Target, a protein from the Fusarium sambucinum species complex (listed as "Chromosome 2, complete genome", possibly a single domain): MPYLGMRVRLQQARDAFLSAQKDWNDAKDRLTSLQASLNEKQTLADDISSGRQLKSTPYKAKMLEVEIQGLNRSIAAAERGIIQHRGRMDAAEAIFNQLEGLKILDTMPGM

Starting nanobody (VHH): EVQLVESGGGVVQPGGSLRLSCVASRISVSLSLMAWYRQTPGNQRDWLATIFRLGETDYADSVKGRFTVSRDNAKNTVYLQMNSLRPEDTALYYCRDLLNDYWGQGTLVTVSS

The site was helical. On the target, Trp24, Leu31, Ile82 and Ile83 offered hydrophobic surface among the charged Lys28, Glu79, Arg80, Arg86 and Asp90. The nanobody's CDR1 and CDR2 gathered around target Glu79, while CDR3 reached Trp24, Lys28, Arg86 and Asp90. Numbering runs sequentially along each chain and follows no antibody scheme. All structures and binding effects here were computed, not measured.

The first variant, L98F/L99I in CDR3, was predicted to bind better than the starting nanobody and became the current lead. Phe98 kept leucine's contact with target Arg86, reached Ile83 and added a backbone hydrogen bond to Trp24. Ile99 retained the backbone bond to target Lys28 and contact with Ile82, but no longer packed against Lys28 or Leu31. The aromatic ring may have filled the site better, though the mutations were not separated.

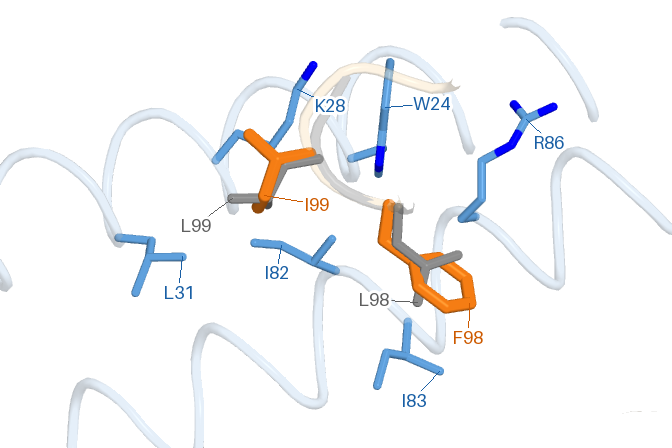
L98F/L99I near target Trp24, Lys28, Ile82, Ile83 and Arg86, with old side chains gray, new ones orange and target residues blue. Throughout, dashed lines are the polar contacts of just the one model drawn; the discussion ignores those that don't recur across predictions.

With F52H in CDR2, predicted affinity fell sharply. Phe52 had rested against target Glu79, Arg80 and Ile83, and the histidine variant could not be placed reliably. That surface probably suited a nonpolar ring better than a polar one.

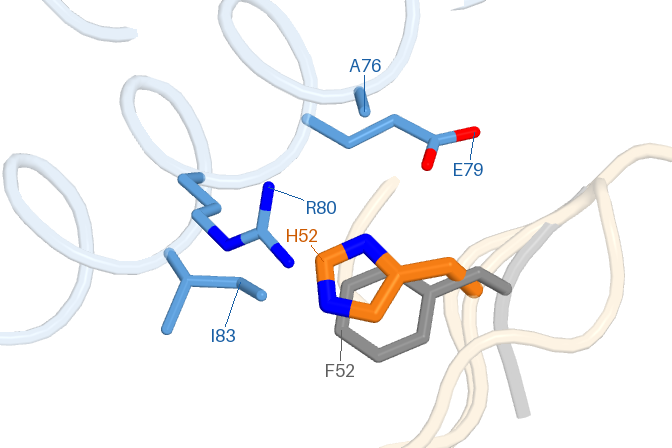
F52H beside target Glu79, Arg80 and Ile83.

R53S, also in CDR2, outperformed the current lead in silico and was carried forward. Arginine had stretched across target Leu31, Gln35 and Glu79. Serine gave up that packing but kept the backbone hydrogen bond to Glu79 and added a side-chain one, while binder Leu31 gained a backbone bond to Gln35. A small hydroxyl group apparently let the loops settle more comfortably.

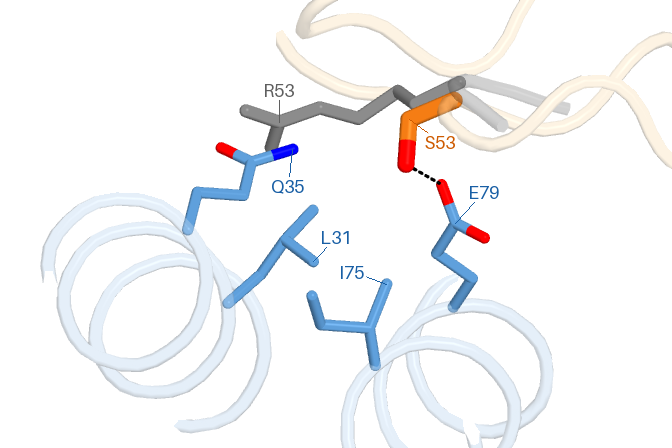
R53S with target Leu31, Gln35 and Glu79.

L33Y/D58N was predicted to bind far worse. Leu33 in CDR1 had been nestled against target Glu79, Ile82 and Ile83, while Asp58 in CDR2 only grazed Arg80. No dependable binding mode emerged. Tyrosine may have been too bulky, but the lost charge could also have mattered.

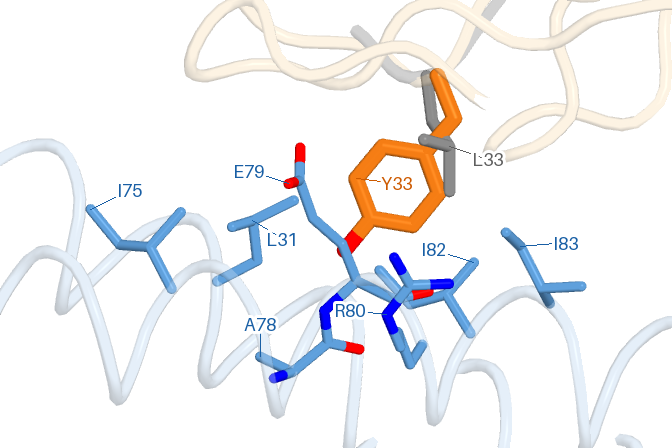
L33Y overlaid on the earlier design's pose, near target Glu79, Ile82 and Ile83.

F52H, now on the Ser53 background, again underperformed in silico, though less severely. His52 touched and hydrogen-bonded to target Glu79 but lost phenylalanine's contacts with Arg80 and Ile83. Binder Glu56 also lost its salt bridge to Arg80. The new polar bond seemingly did not repay those losses.

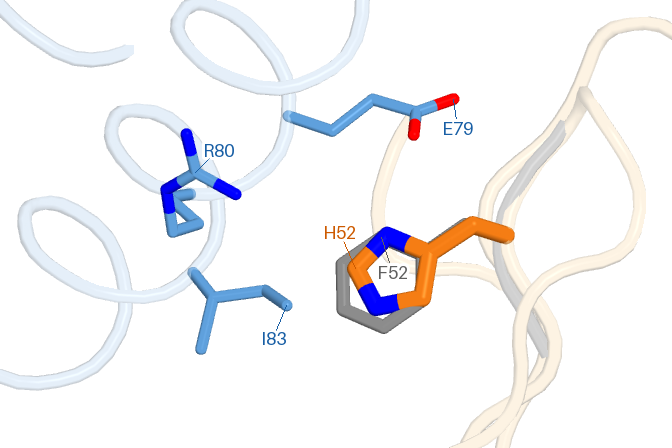
F52H among target Glu79, Arg80 and Ile83.

S53R/D101P was predicted to destabilize the complex severely, and its geometry was left uncertain. It removed serine's hydroxyl bond to target Glu79, along with the CDR3 aspartate that touched Trp24 and formed a salt bridge to Arg86. Arg53 had been tolerated in this same background, which pointed to the uncharged, rigid proline as the larger problem.

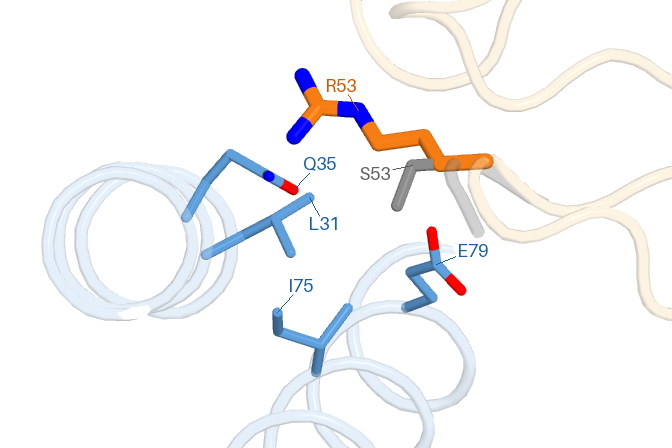
S53R near target Leu31, Gln35 and Glu79.

Predicted affinity also fell steeply for S53I/I99W. Isoleucine could not replace serine's side-chain bond to target Glu79, and tryptophan was much larger than the isoleucine that had fitted against Ile82. With no trustworthy model of the complex, either remained a possible cause.

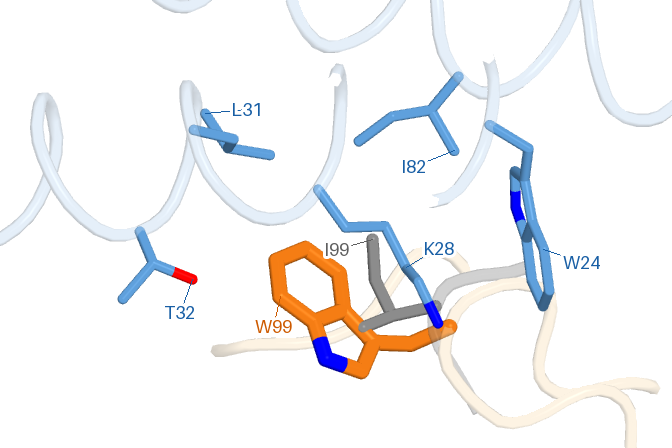
I99W with target Trp24, Lys28, Leu31 and Ile82.

L31V/S53D underperformed badly in silico and gave no settled binding arrangement. Valine shortened the CDR1 leucine that had leaned on target Gln35, and aspartate put a negative charge where serine had bonded to Glu79. Repulsion between the two acids was plausible, though not isolated.

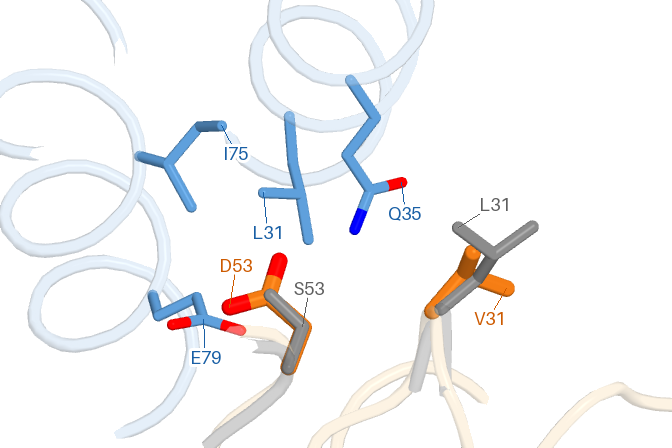
L31V/S53D superimposed on the earlier design's pose, beside target Gln35 and Glu79.

F52N/D58E was predicted to bind much worse. Like histidine, Asn52 hydrogen-bonded to target Glu79 and let go of Arg80 and Ile83, while Glu58 found no lasting partner. Binder Glu56 again lost its bridge to Arg80, and binder Arg96 stopped packing against Arg86. The pattern reinforced the idea that position 52 disfavored polar side chains.

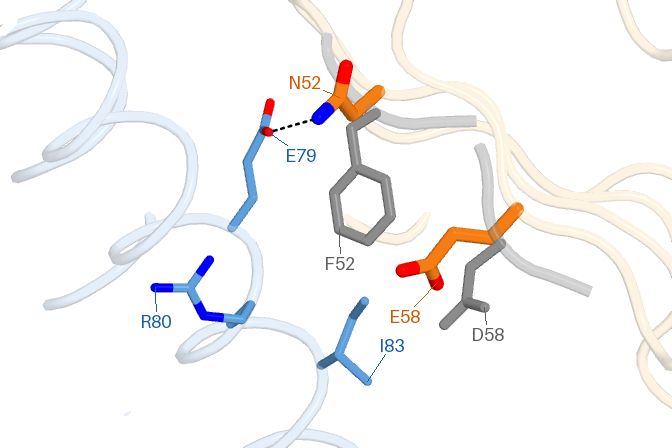
F52N/D58E with target Glu79, Arg80 and Ile83.

F52L left predicted affinity essentially unchanged, so Phe52 stayed. Leucine also gave up target Arg80 and Ile83, but it settled against Ala76 and Glu79, and binder Asp101 gained packing on Arg86. Hydrophobic character therefore seemed to matter more than the ring or its exact partners.

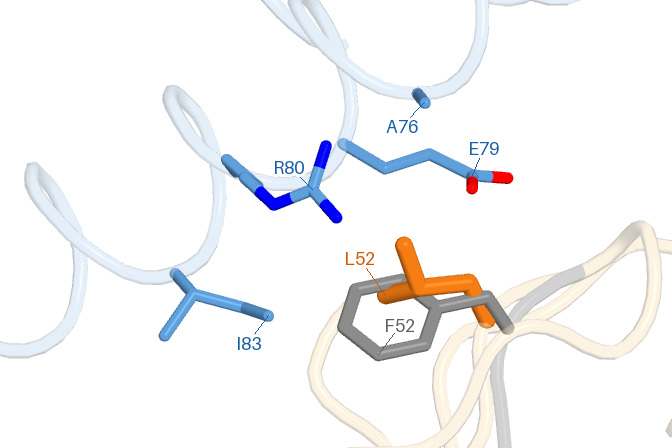
F52L near target Ala76, Glu79, Arg80 and Ile83.

For T50S/S53Q, both in CDR2, predicted affinity fell a long way. Position 50 only brushed target Ile83 with either residue. Gln53 kept the backbone bond to Glu79 but directed its side-chain bond to Gln35, and binder Leu31 lost its own backbone bond there. This resembled the earlier arginine arrangement, although the contacts did not explain so large a drop.

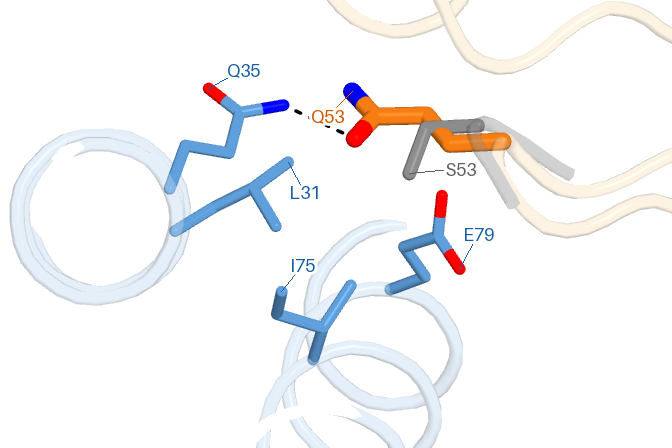
S53Q among target Leu31, Gln35 and Glu79.

L31F/I99L performed on a par with the current lead in silico and was not kept. Phe31 lost leucine's backbone bond to target Gln35 and hardly met that residue. Leu99 added packing on target Lys28, binder Leu54 reached Leu38, and binder Asp101 packed against Arg86. Gains and losses may have canceled.

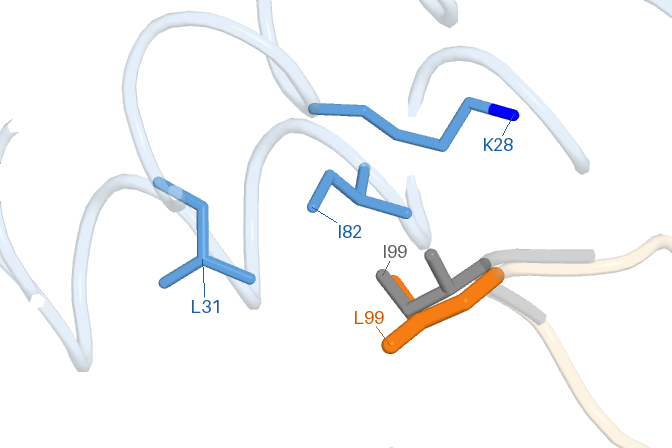
I99L with target Lys28, Leu31 and Ile82.

F52W/E56I was predicted to destabilize the complex greatly, with no convincing placement on the target. It enlarged the ring lying over target Glu79, Arg80 and Ile83 and removed the CDR2 glutamate paired with Arg80. Crowding, the missing salt bridge or both could have been responsible.

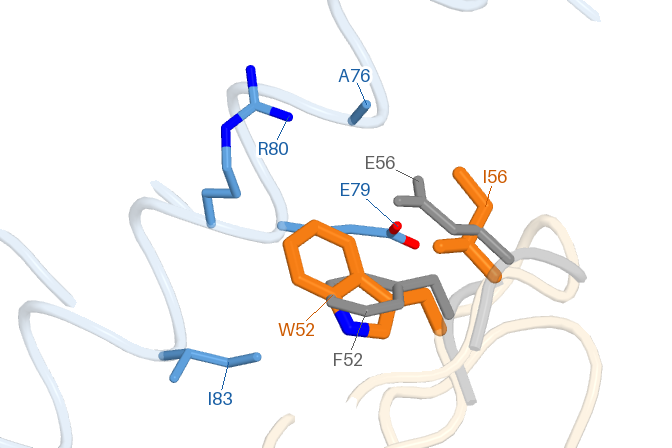
F52W/E56I beside target Glu79, Arg80 and Ile83.

L54I/F98W underperformed by a wide margin in silico. Ile54 in CDR2 kept leucine's contacts with target Asn72 and Ile75 and added Ala76. Trp98 lay against Ile83 and Arg86 but lacked the backbone bond to Trp24, and binder Arg96 lost both its packing on Arg86 and its salt bridge to Asp90. The larger ring may have displaced CDR3.

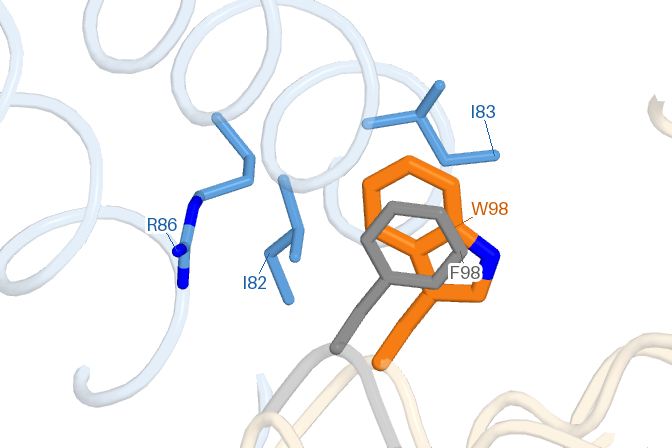
F98W with target Ile82, Ile83 and Arg86.

S28I/I99L was predicted to bind worse. Binder position 28, in CDR1, had no sustained target contact before or after. Leu99 kept isoleucine's interactions and added packing on target Lys28 and Leu31, so the contacts offered no explanation for the decline.

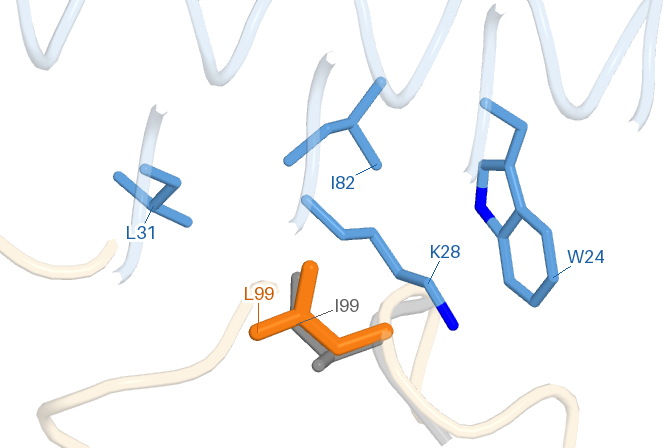
I99L near target Trp24, Lys28, Leu31 and Ile82.

Predicted affinity fell with L31Y/L33F. Tyr31 lost the backbone bond to target Gln35 and only skimmed it, while Phe33 met Glu79, Ile82 and Ile83 as leucine had. In CDR3, Phe98 lost its bond to Trp24 and Ile99 its contact with Ile82, suggesting that extra bulk in CDR1 disturbed the neighboring loop.

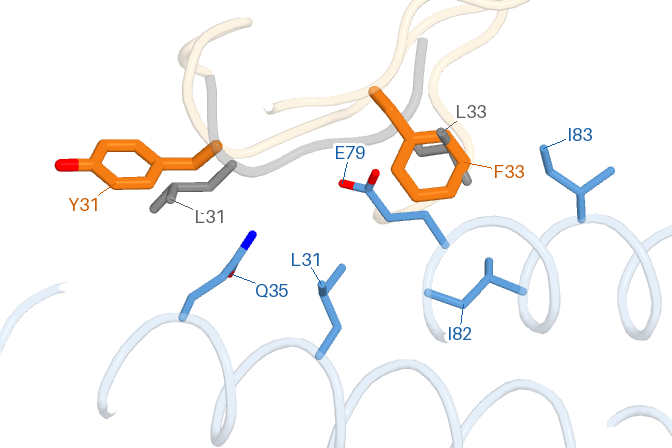
L31Y/L33F with target Gln35, Glu79, Ile82 and Ile83.

S28D/L33V was predicted to stabilize the complex and became the current lead. Asp28, like serine, had no regular target partner. Val33 kept target Glu79 and Ile83 but gave up Ile82, and binder Asp101 gained packing on Arg86. A smaller residue at 33 may have eased the fit, or the added negative charge may have suited the target's basic residues from a distance.

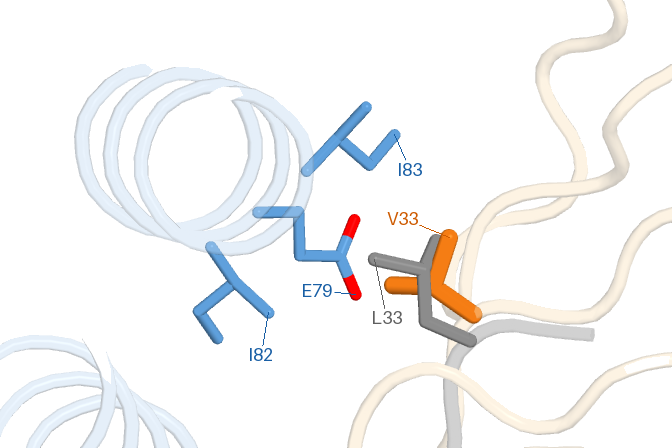
L33V beside target Glu79, Ile82 and Ile83.

F98M/I99L was predicted to bind much worse. Met98 held target Ile83 but lost phenylalanine's contact with Arg86 and backbone bond to Trp24. Leu99 added target Leu31, while binder Leu31 stopped packing against Gln35. Leu99 had appeared in a neutral variant, making the loss of the ring the likelier cause.

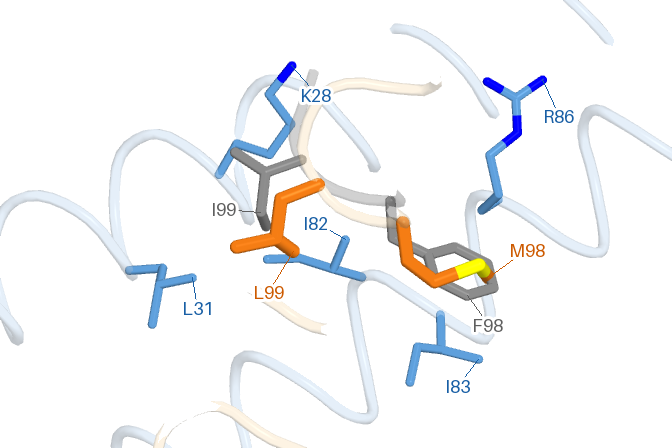
F98M/I99L with target Lys28, Leu31, Ile82, Ile83 and Arg86.

The best design overall carried S28D/L33V/R53S/L98F/L99I. It had a confidently modelled interface and was predicted to bind far better than the starting nanobody.

Final sequence: EVQLVESGGGVVQPGGSLRLSCVASRIDVSLSVMAWYRQTPGNQRDWLATIFSLGETDYADSVKGRFTVSRDNAKNTVYLQMNSLRPEDTALYYCRDFINDYWGQGTLVTVSS

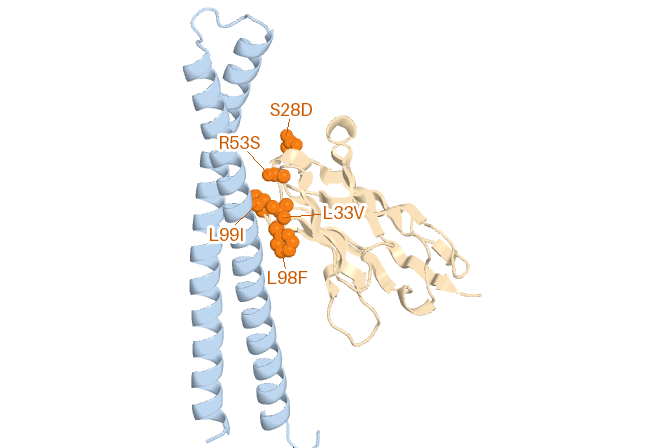
The final complex, with the target pale blue, the binder pale orange and side chains that differ from the start as orange spheres.

For this target, the predictions favor moderately sized hydrophobic residues over Glu79, Ile82 and Ile83. On the binder, that means phenylalanine or leucine at 52, valine or leucine at 33, and isoleucine or perhaps leucine at 99. Phenylalanine is preferred at 98, against target Ile83 and Arg86 with its backbone bonded to Trp24. Ser53 suits target Glu79, while binder Leu31 and Leu54 cover Gln35 and the Asn72/Ile75 patch. The predictions also favor keeping the salt bridges from binder Glu56, Arg96 and Asp101 to target Arg80, Asp90 and Arg86, respectively.

They disfavor polar residues at binder position 52, larger or acidic ones at 53, and proline at 101. Aromatics at 33 and tryptophan at 52, 98 or 99 also look risky, though each was tested only alongside another mutation. Extra contacts alone did not reliably raise predicted affinity, and two of the improvements involved a smaller side chain.